User: How does an antibody grip a surface where hydrophobic patches and an exposed strand lie among charges of both signs? My target is a bacterial YgiT-type zinc finger domain-containing protein.

Target: MICDVCGQGNARIRFLSRSYGKGETLLVIENVPVVSCPDCGESYLTAETLHQIDRIKRERKTLSVERPVEVATFA

Starting Fv: VH: QVQLVQSGAEVKKPGASVKVSCKASGYTFTKYDMEWVRQAPRQGLEWMGEIDPKRGTTRLNQKFKDRVTMTRDTSTSTVYMELSSLRSEDTAVYYCARYDEIGGFAYWGQGTLVTVSS VL: DIVMTQTPLSLSVTPGQPASISCRSSQSLFSRNFGDGLYWYLHKPGQPPQLLIYEIIFRFSGVPDRFSGSGSGTDFTLKISRVEAEDVGVYYCMQDNEDSATFGGGTKVEIK

This is the structural model for those sequences.
């Protein structure tokens, strides 16, 4: 696909887990589609993906599942 | 409604220390990190660090690491920022701000003017 | 540290006219694992700073729709479609990564 940054045609979608917030407000969103371009090295989220993430963040109580997480602190 | 109320203005001499307080209300105090930001006269905003009020752990701007201490008192829902070995360039307005779930520093205290002069 | 460079340093704008503020980071703000973004703040005279834009493009609650953000990678823009008297102040971009938060140098917006 065409890279929106450099214009080359070799960009591809990668699916990544991404973290938002911190501490008790931490939200993990799995399978986020990320555009990655091997030619310029840039990666970005499309506007459509950004809008979907914003919706998940605003509606996290209904769109997310709570799970216990082990947290370790490196000393 | 989220509210952050800071201690009043202070005048200090070079070499002294100052401790600014920020009392939080309207939310669960231990759930959200608290940020400290300052602005010197005719300068931009400068991030100083943050404190996790539940754990008491901090993330500090390296510029201030040796002179800044951030603490909290969960019983009064108050965070503190102490800056030691004050210099004239530390004259600034000091703000506390709360991090938000959607990102960014969404709620700010009113600011505390600290003046360092001979 | 990531350096955030804003241009212009100041704008003098006729009421009702558009304004555009540029912010450039010293390295890409994209993170594979953390949803960092670019933020915009307004610091009005006599008030604490206020959050305008989060995650590059989204207006914070209560922010008028004349404010819009755009950009990616290292180049970001805040636009005000019709500047009003209440928009006077200094605008700052900010990034927050795992190490530190960094503000741009600010852009002063005045009414002429």
């Amino acid at each position: 696909m065409i890279c929106d940054v450099c214009g080359q045609g070799n960009a591809r979608i990668r699916f990544l887990s991404r973290s938002y917030g911190k501490g008790e407000t931490l939200l993990v969103i799995e399978n986020v589609p990320v555009v990655s371009c091997p030619d310029c090295g840039e990666s970005y989220l499309t506007a459509e993906t950004l809008h979907q993430i914003d919706r998940i963040k605003r509606e996290r109580k209904t769109l997310s599942v709570e799970r216990p997480v082990e947290v370790a602190t490196f000393a | 409604q989220v509210q952050l109320v800071q201690s009043g203005a202070e005048v200090k001499k070079p070499g002294a220390s100052v401790k600014v307080s920020c009392k939080a209300s309207g939310y669960t105090f231990t759930k959200y990190d608290m940020e400290w930001v300052r602005q010197a006269p005719r300068q931009g905003l400068e991030w100083m660090g943050e404190i996790d009020p539940k754990r008491g752990t901090t993330r500090l701007n390296q510029k201030f690491k040796d002179r800044v201490t951030m603490t909290r008192d969960t019983s009064t829902s108050t965070v503190y920022m102490e800056l030691s070995s004050l210099r004239s360039e530390d004259t600034a307005v000091y703000y506390c701000a709360r991090y938000d779930e959607i990102g960014g520093f969404a709620y700010w205290g009113q600011g505390t003017l600290v003046t360092v002069s001979s | 540290d990531i350096v955030m460079t804003q241009t212009p340093l100041s704008l003098s704008v006729t009421p009702g006219q558009p304004a555009s503020i540029s912010c450039r980071s010293s390295q890409s703000l994209f993170s594979r694992n953390f949803g960092d973004g670019l933020y915009w703040y307004l610091h009005k005279p006599g008030q604490p700073p206020q959050l305008l834009i989060y995650e590059i493009i989204f207006r914070f609650s209560g922010v008028p729709d004349r404010f819009s953000g755009s950009g990616s990678g290292t180049d970001f823009t805040l636009k005000i479609s019709r500047v009003e008297a209440e928009d006077v102040g200094v605008y700052y971009c900010m990034q927050d990564n795992e190490d530190s938060a960094t503000f741009g140098g600010g852009t002063k917006v005045e009414i002429k």

Advisor: It has to cover the nonpolar patches while giving nearby charges and backbone groups suitable partners. Every structure here is a model, and every binding outcome is predicted rather than measured. Numbering is sequential along each chain, and each mutant is compared with the parent, the best design so far.

User: Does light Y54R compromise binding?

Advisor: No, it is predicted to match the parent, which stays. This framework tyrosine rests against target D54 and hydrogen-bonds to it. Arginine forms a salt bridge instead, but repulsion from target K57 and R58 may cancel the benefit.

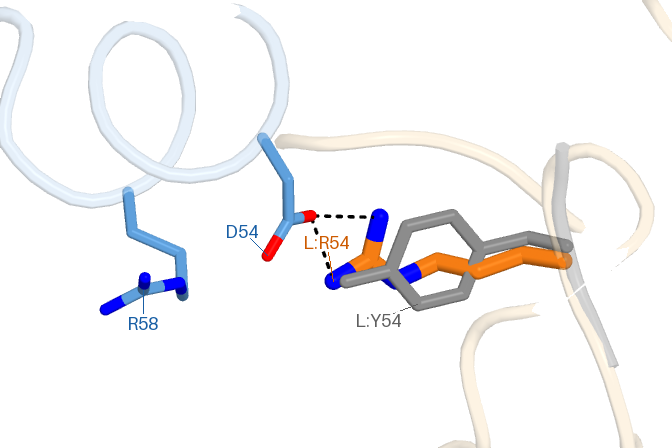
Light Y54R near target D54 and R58, with the old side chain gray, the new one orange and target residues blue. In every panel, a dashed line is a polar contact in that particular model; the description keeps to bonds found in a majority of the models.

User: Does light F30Q make a better or a worse binder?

Advisor: A worse one, by prediction. In CDR-L1, F30 lies against target V34, S43, Y44 and L45. The mutant has no reliable modelled placement, but polar glutamine probably suits this largely hydrophobic patch poorly.

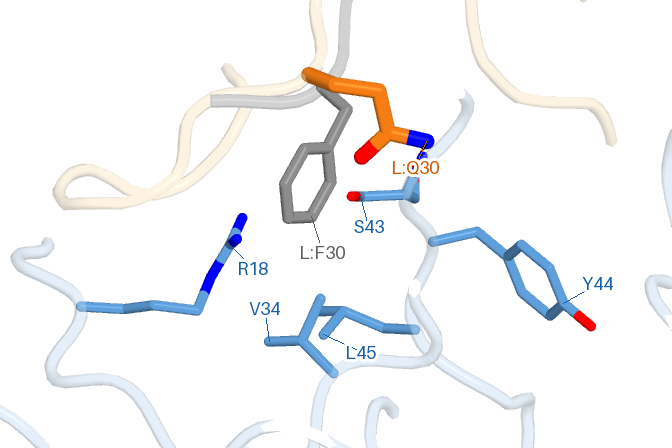
Light F30Q with target R18, V34, S43, Y44 and L45.

User: Could heavy R55N give a tighter hold?

Advisor: No, the predicted hold stays similar, and R55 remains. This CDR-H2 arginine only grazes target T73, and asparagine makes no lasting contact, so there seems little to lose.

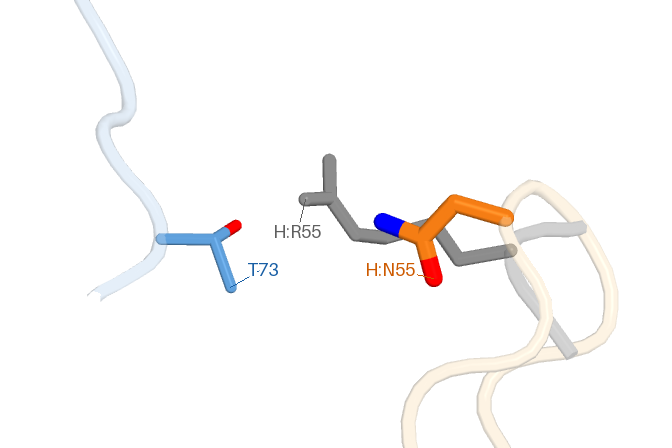
Heavy R55N with target T73.

User: Does light S28R weaken binding?

Advisor: Yes, predicted binding suffers. The CDR-L1 serine just brushes target E42. Arginine might seem a natural partner for that acid, but the mutant cannot be positioned with confidence, leaving the loss unexplained.

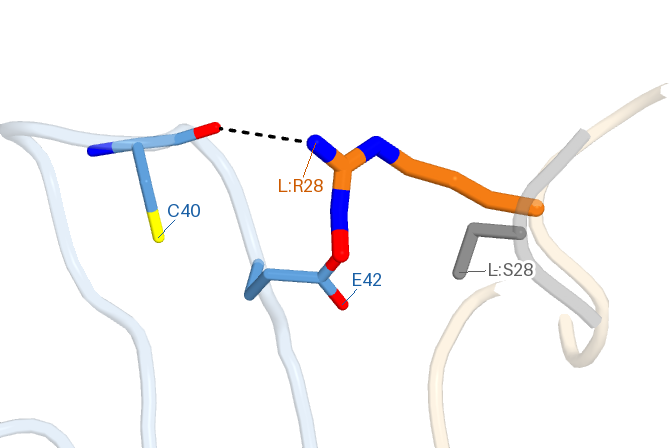
Light S28R with target C40 and E42.

User: Is the binder better or worse with heavy K54H?

Advisor: Neither; it is computed to be comparable, so the parent stands. The CDR-H2 lysine packs against target E24 and forms a salt bridge, whereas histidine hardly reaches it. That bridge appears dispensable.

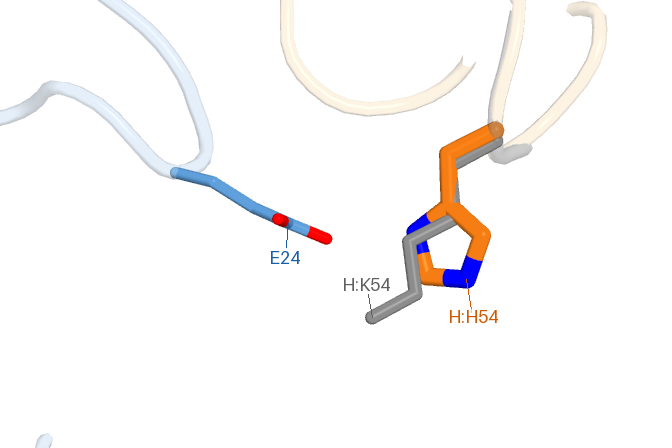
Heavy K54H with target E24.

User: Could light F58R tighten the hold?

Advisor: No, the predicted hold is far looser. In CDR-L2, F58 covers L50, H51 and D54 on a target helix. No dependable model of the mutant complex emerges, but a long, charged side chain probably cannot replace that nonpolar packing.

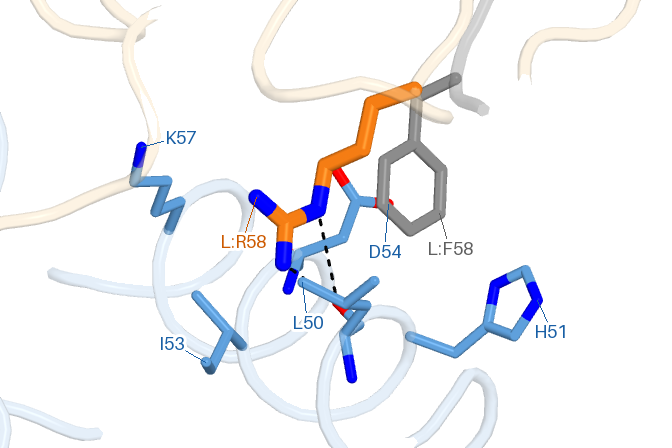
Light F58R with target L50, H51, I53, D54 and K57.

User: Does heavy E101Y compromise binding?

Advisor: No, predicted binding matches the parent, which keeps E101. Both side chains lean on target T25 from CDR-H3, suggesting that this contact tolerates quite different chemistry. Light F34 also gains a backbone hydrogen bond to target R18, without evident benefit.

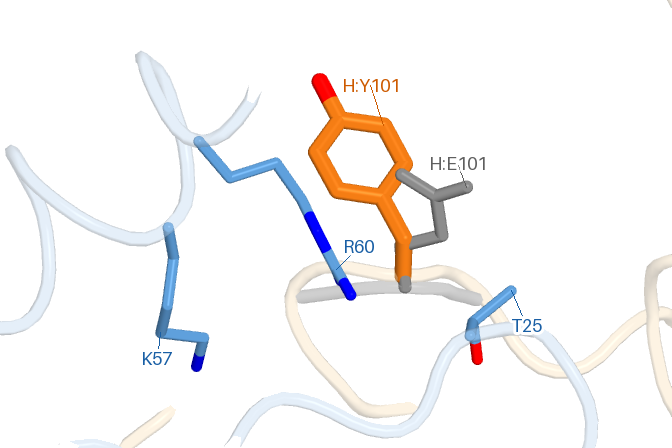
Heavy E101Y with target T25, K57 and R60.

User: Would you judge light F34K better or worse?

Advisor: Better in the predictions, and it becomes the parent. The CDR-L1 phenylalanine rests on target S19, while lysine hydrogen-bonds to the backbone of target G21. Light N33 adds a backbone hydrogen bond to target S19, though light F30 loses contact with target L45. This stretch of backbone seems to prefer a polar partner.

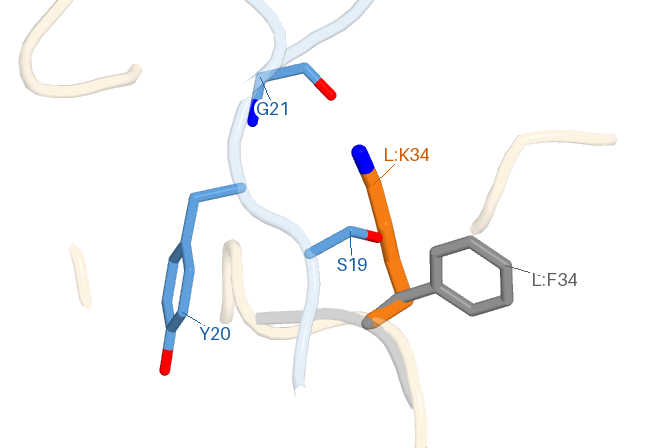
Light F34K with target S19, Y20 and G21.

User: Could heavy K31H strengthen the grip?

Advisor: No, the modelled grip loosens. This CDR-H1 position shifts its packing from target T25 to E24, while heavy R55 trades a hydrogen bond to target T73 for a salt bridge with E24. The new contacts apparently fail to repay the old.

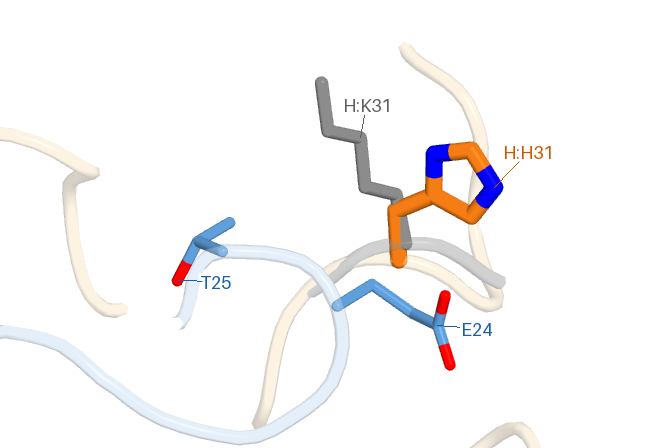
Heavy K31H with target E24 and T25.

User: Does heavy Y99D set binding back?

Advisor: Yes, it is predicted to. The CDR-H3 tyrosine packs against target K22, and aspartate replaces that with a salt bridge. Heavy E35 and E50 already pair with this lysine, so another acid plausibly adds less than the ring provides.

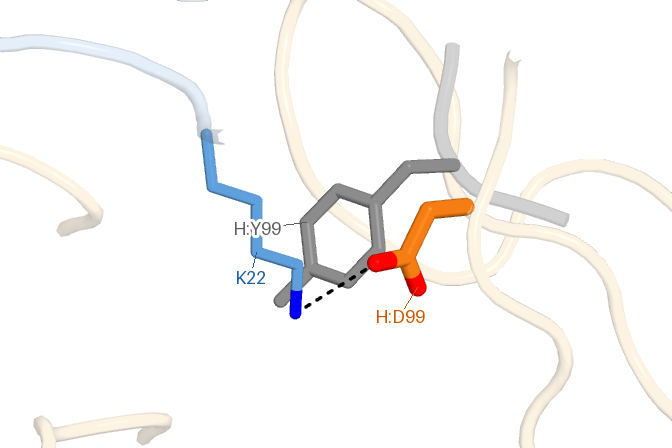
Heavy Y99D with target K22.

User: Is light G35E a change for better or worse?

Advisor: For worse, as computed. Glutamate keeps this CDR-L1 glycine's backbone hydrogen bond with target S19, and adds packing on target Y20, a salt bridge with K57 and a hydrogen bond to the G21 backbone. However, light K34 loses its own bond to G21. That loss, or the cost of partly burying an acid, may outweigh the additions.

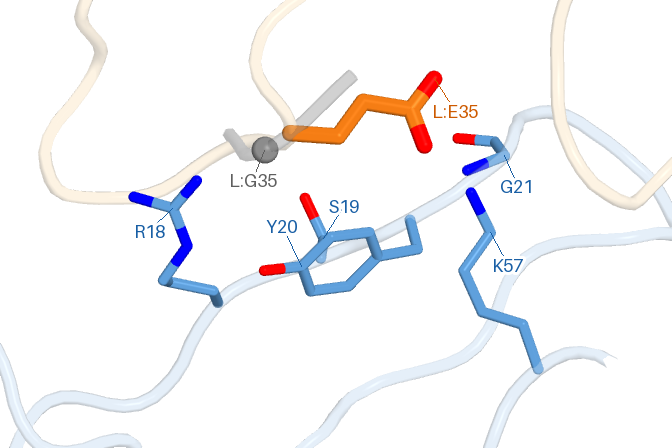
Light G35E with target R18, S19, Y20, G21 and K57.

User: Could light F58I give a tighter hold?

Advisor: Yes, a far tighter predicted hold, making this the new parent. Isoleucine keeps the contacts with target H51 and D54 but gives up L50. Meanwhile, light I57 reaches target A47, and light F30 regains target L45. A smaller hydrophobic side chain may let CDR-L2 settle better against the helix.

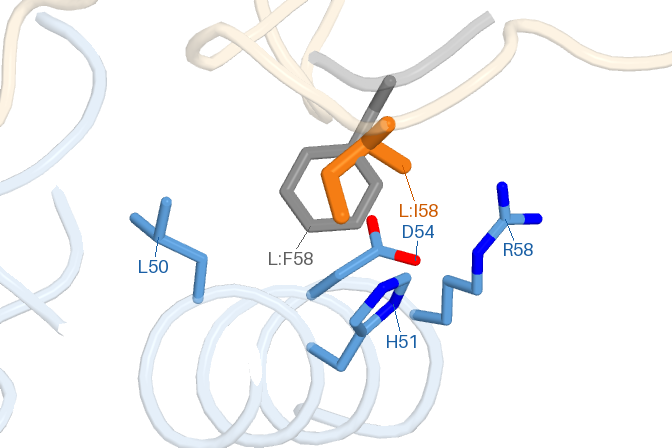
Light F58I with target L50, H51, D54 and R58.

User: Does light F30W compromise binding?

Advisor: No, it is expected to match the parent, so F30 stays. Tryptophan covers the same target patch and also touches R18. Given the glutamine result, a large hydrophobic ring seems useful here, with no reward for further bulk.

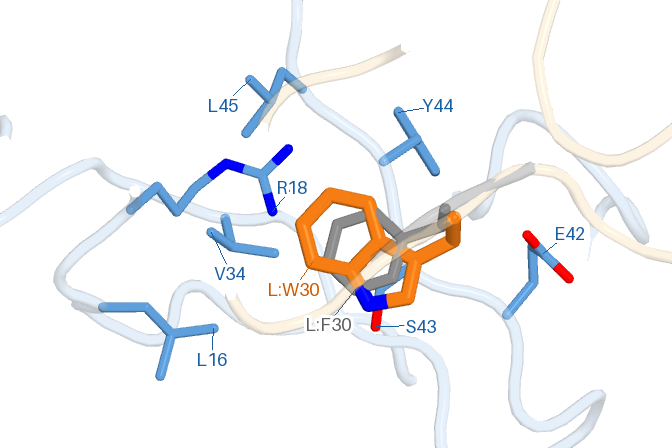
Light F30W with target residues including R18, V34, S43, Y44 and L45.

User: Does light I57F yield a better or a worse binder?

Advisor: A far worse one, by prediction. This CDR-L2 isoleucine fits against target A47, L50 and H51. The mutant's placement is uncertain, so crowding by the larger ring is only a possible explanation.

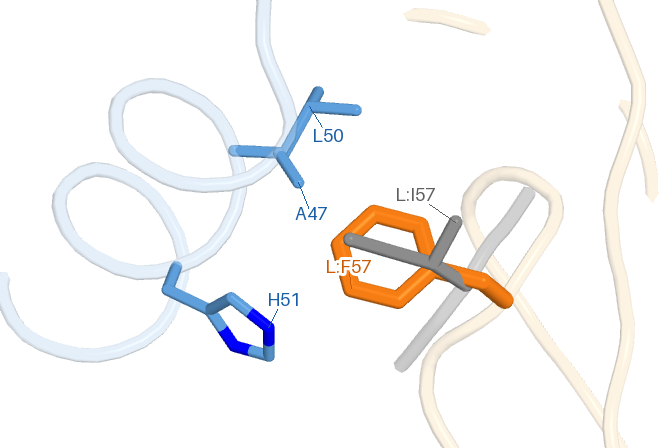
Light I57F with target A47, L50 and H51.

User: Could light R32D make the hold firmer?

Advisor: Yes, the predicted hold is firmer, and this mutant becomes the parent. Both residues pack against target L16 from CDR-L1, but aspartate adds a salt bridge with target R14, a charge that arginine would tend to repel. That pairing likely explains the gain, even though light F30 again loses target L45.

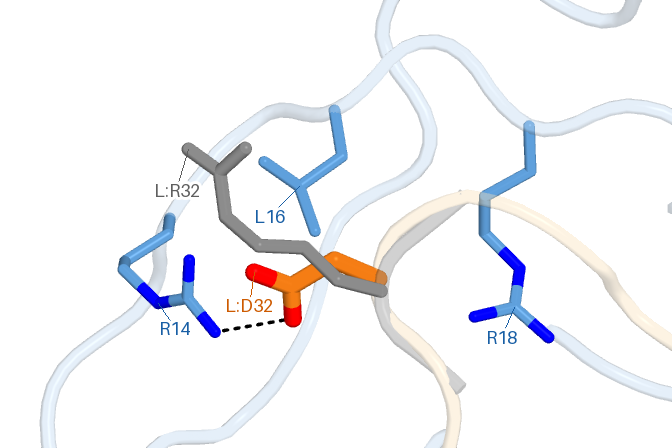
Light R32D with target R14, L16 and R18.

User: Which design comes out best overall?

Advisor: Light R32D+F34K+F58I, which is predicted to bind far better than the start and has a confidently modelled interface.

Its sequence: VH: QVQLVQSGAEVKKPGASVKVSCKASGYTFTKYDMEWVRQAPRQGLEWMGEIDPKRGTTRLNQKFKDRVTMTRDTSTSTVYMELSSLRSEDTAVYYCARYDEIGGFAYWGQGTLVTVSS VL: DIVMTQTPLSLSVTPGQPASISCRSSQSLFSDNKGDGLYWYLHKPGQPPQLLIYEIIIRFSGVPDRFSGSGSGTDFTLKISRVEAEDVGVYYCMQDNEDSATFGGGTKVEIK

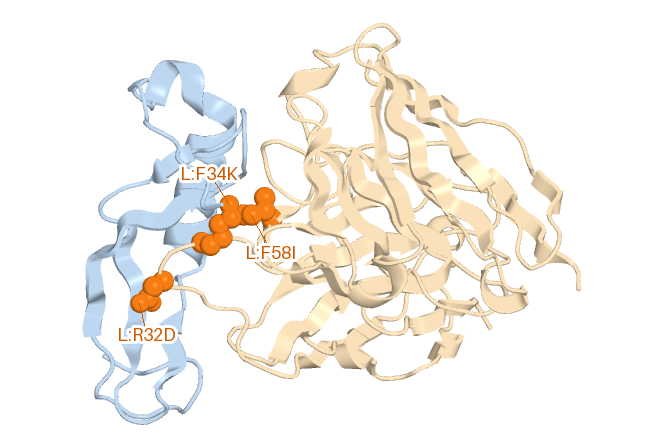
The final complex, with the target pale blue, the binder pale orange and the side chains of light R32D+F34K+F58I as orange spheres.

User: What does this target want from a binder?

Advisor: In CDR-L1, the predictions favor an aromatic ring at light 30 against target V34 and Y44, an acid at light 32 facing target R14, and lysine at light 34 bonding to the backbone of target G21. Light N33 and G35 pair with target S19, backbone to backbone. Along the target helix, they favor compact, branched hydrophobic residues at light 57 and 58, with light E55 meeting target K57.

On the heavy chain, the favored arrangement surrounds target K22 with D33, E35, E50 and the Y99 ring, and keeps heavy K31 against target T25. Heavy 54, 55 and 101 and light 54 tolerate the substitutions tried.

The predictions argue against trading the packing at light 30, light 58 or heavy 99 for a strongly polar side chain. They also disfavor a bulky ring at light 57, arginine at light 28 and glutamate at light 35. An added salt bridge appears worthwhile only when it costs little of the packing and hydrogen bonding already in place.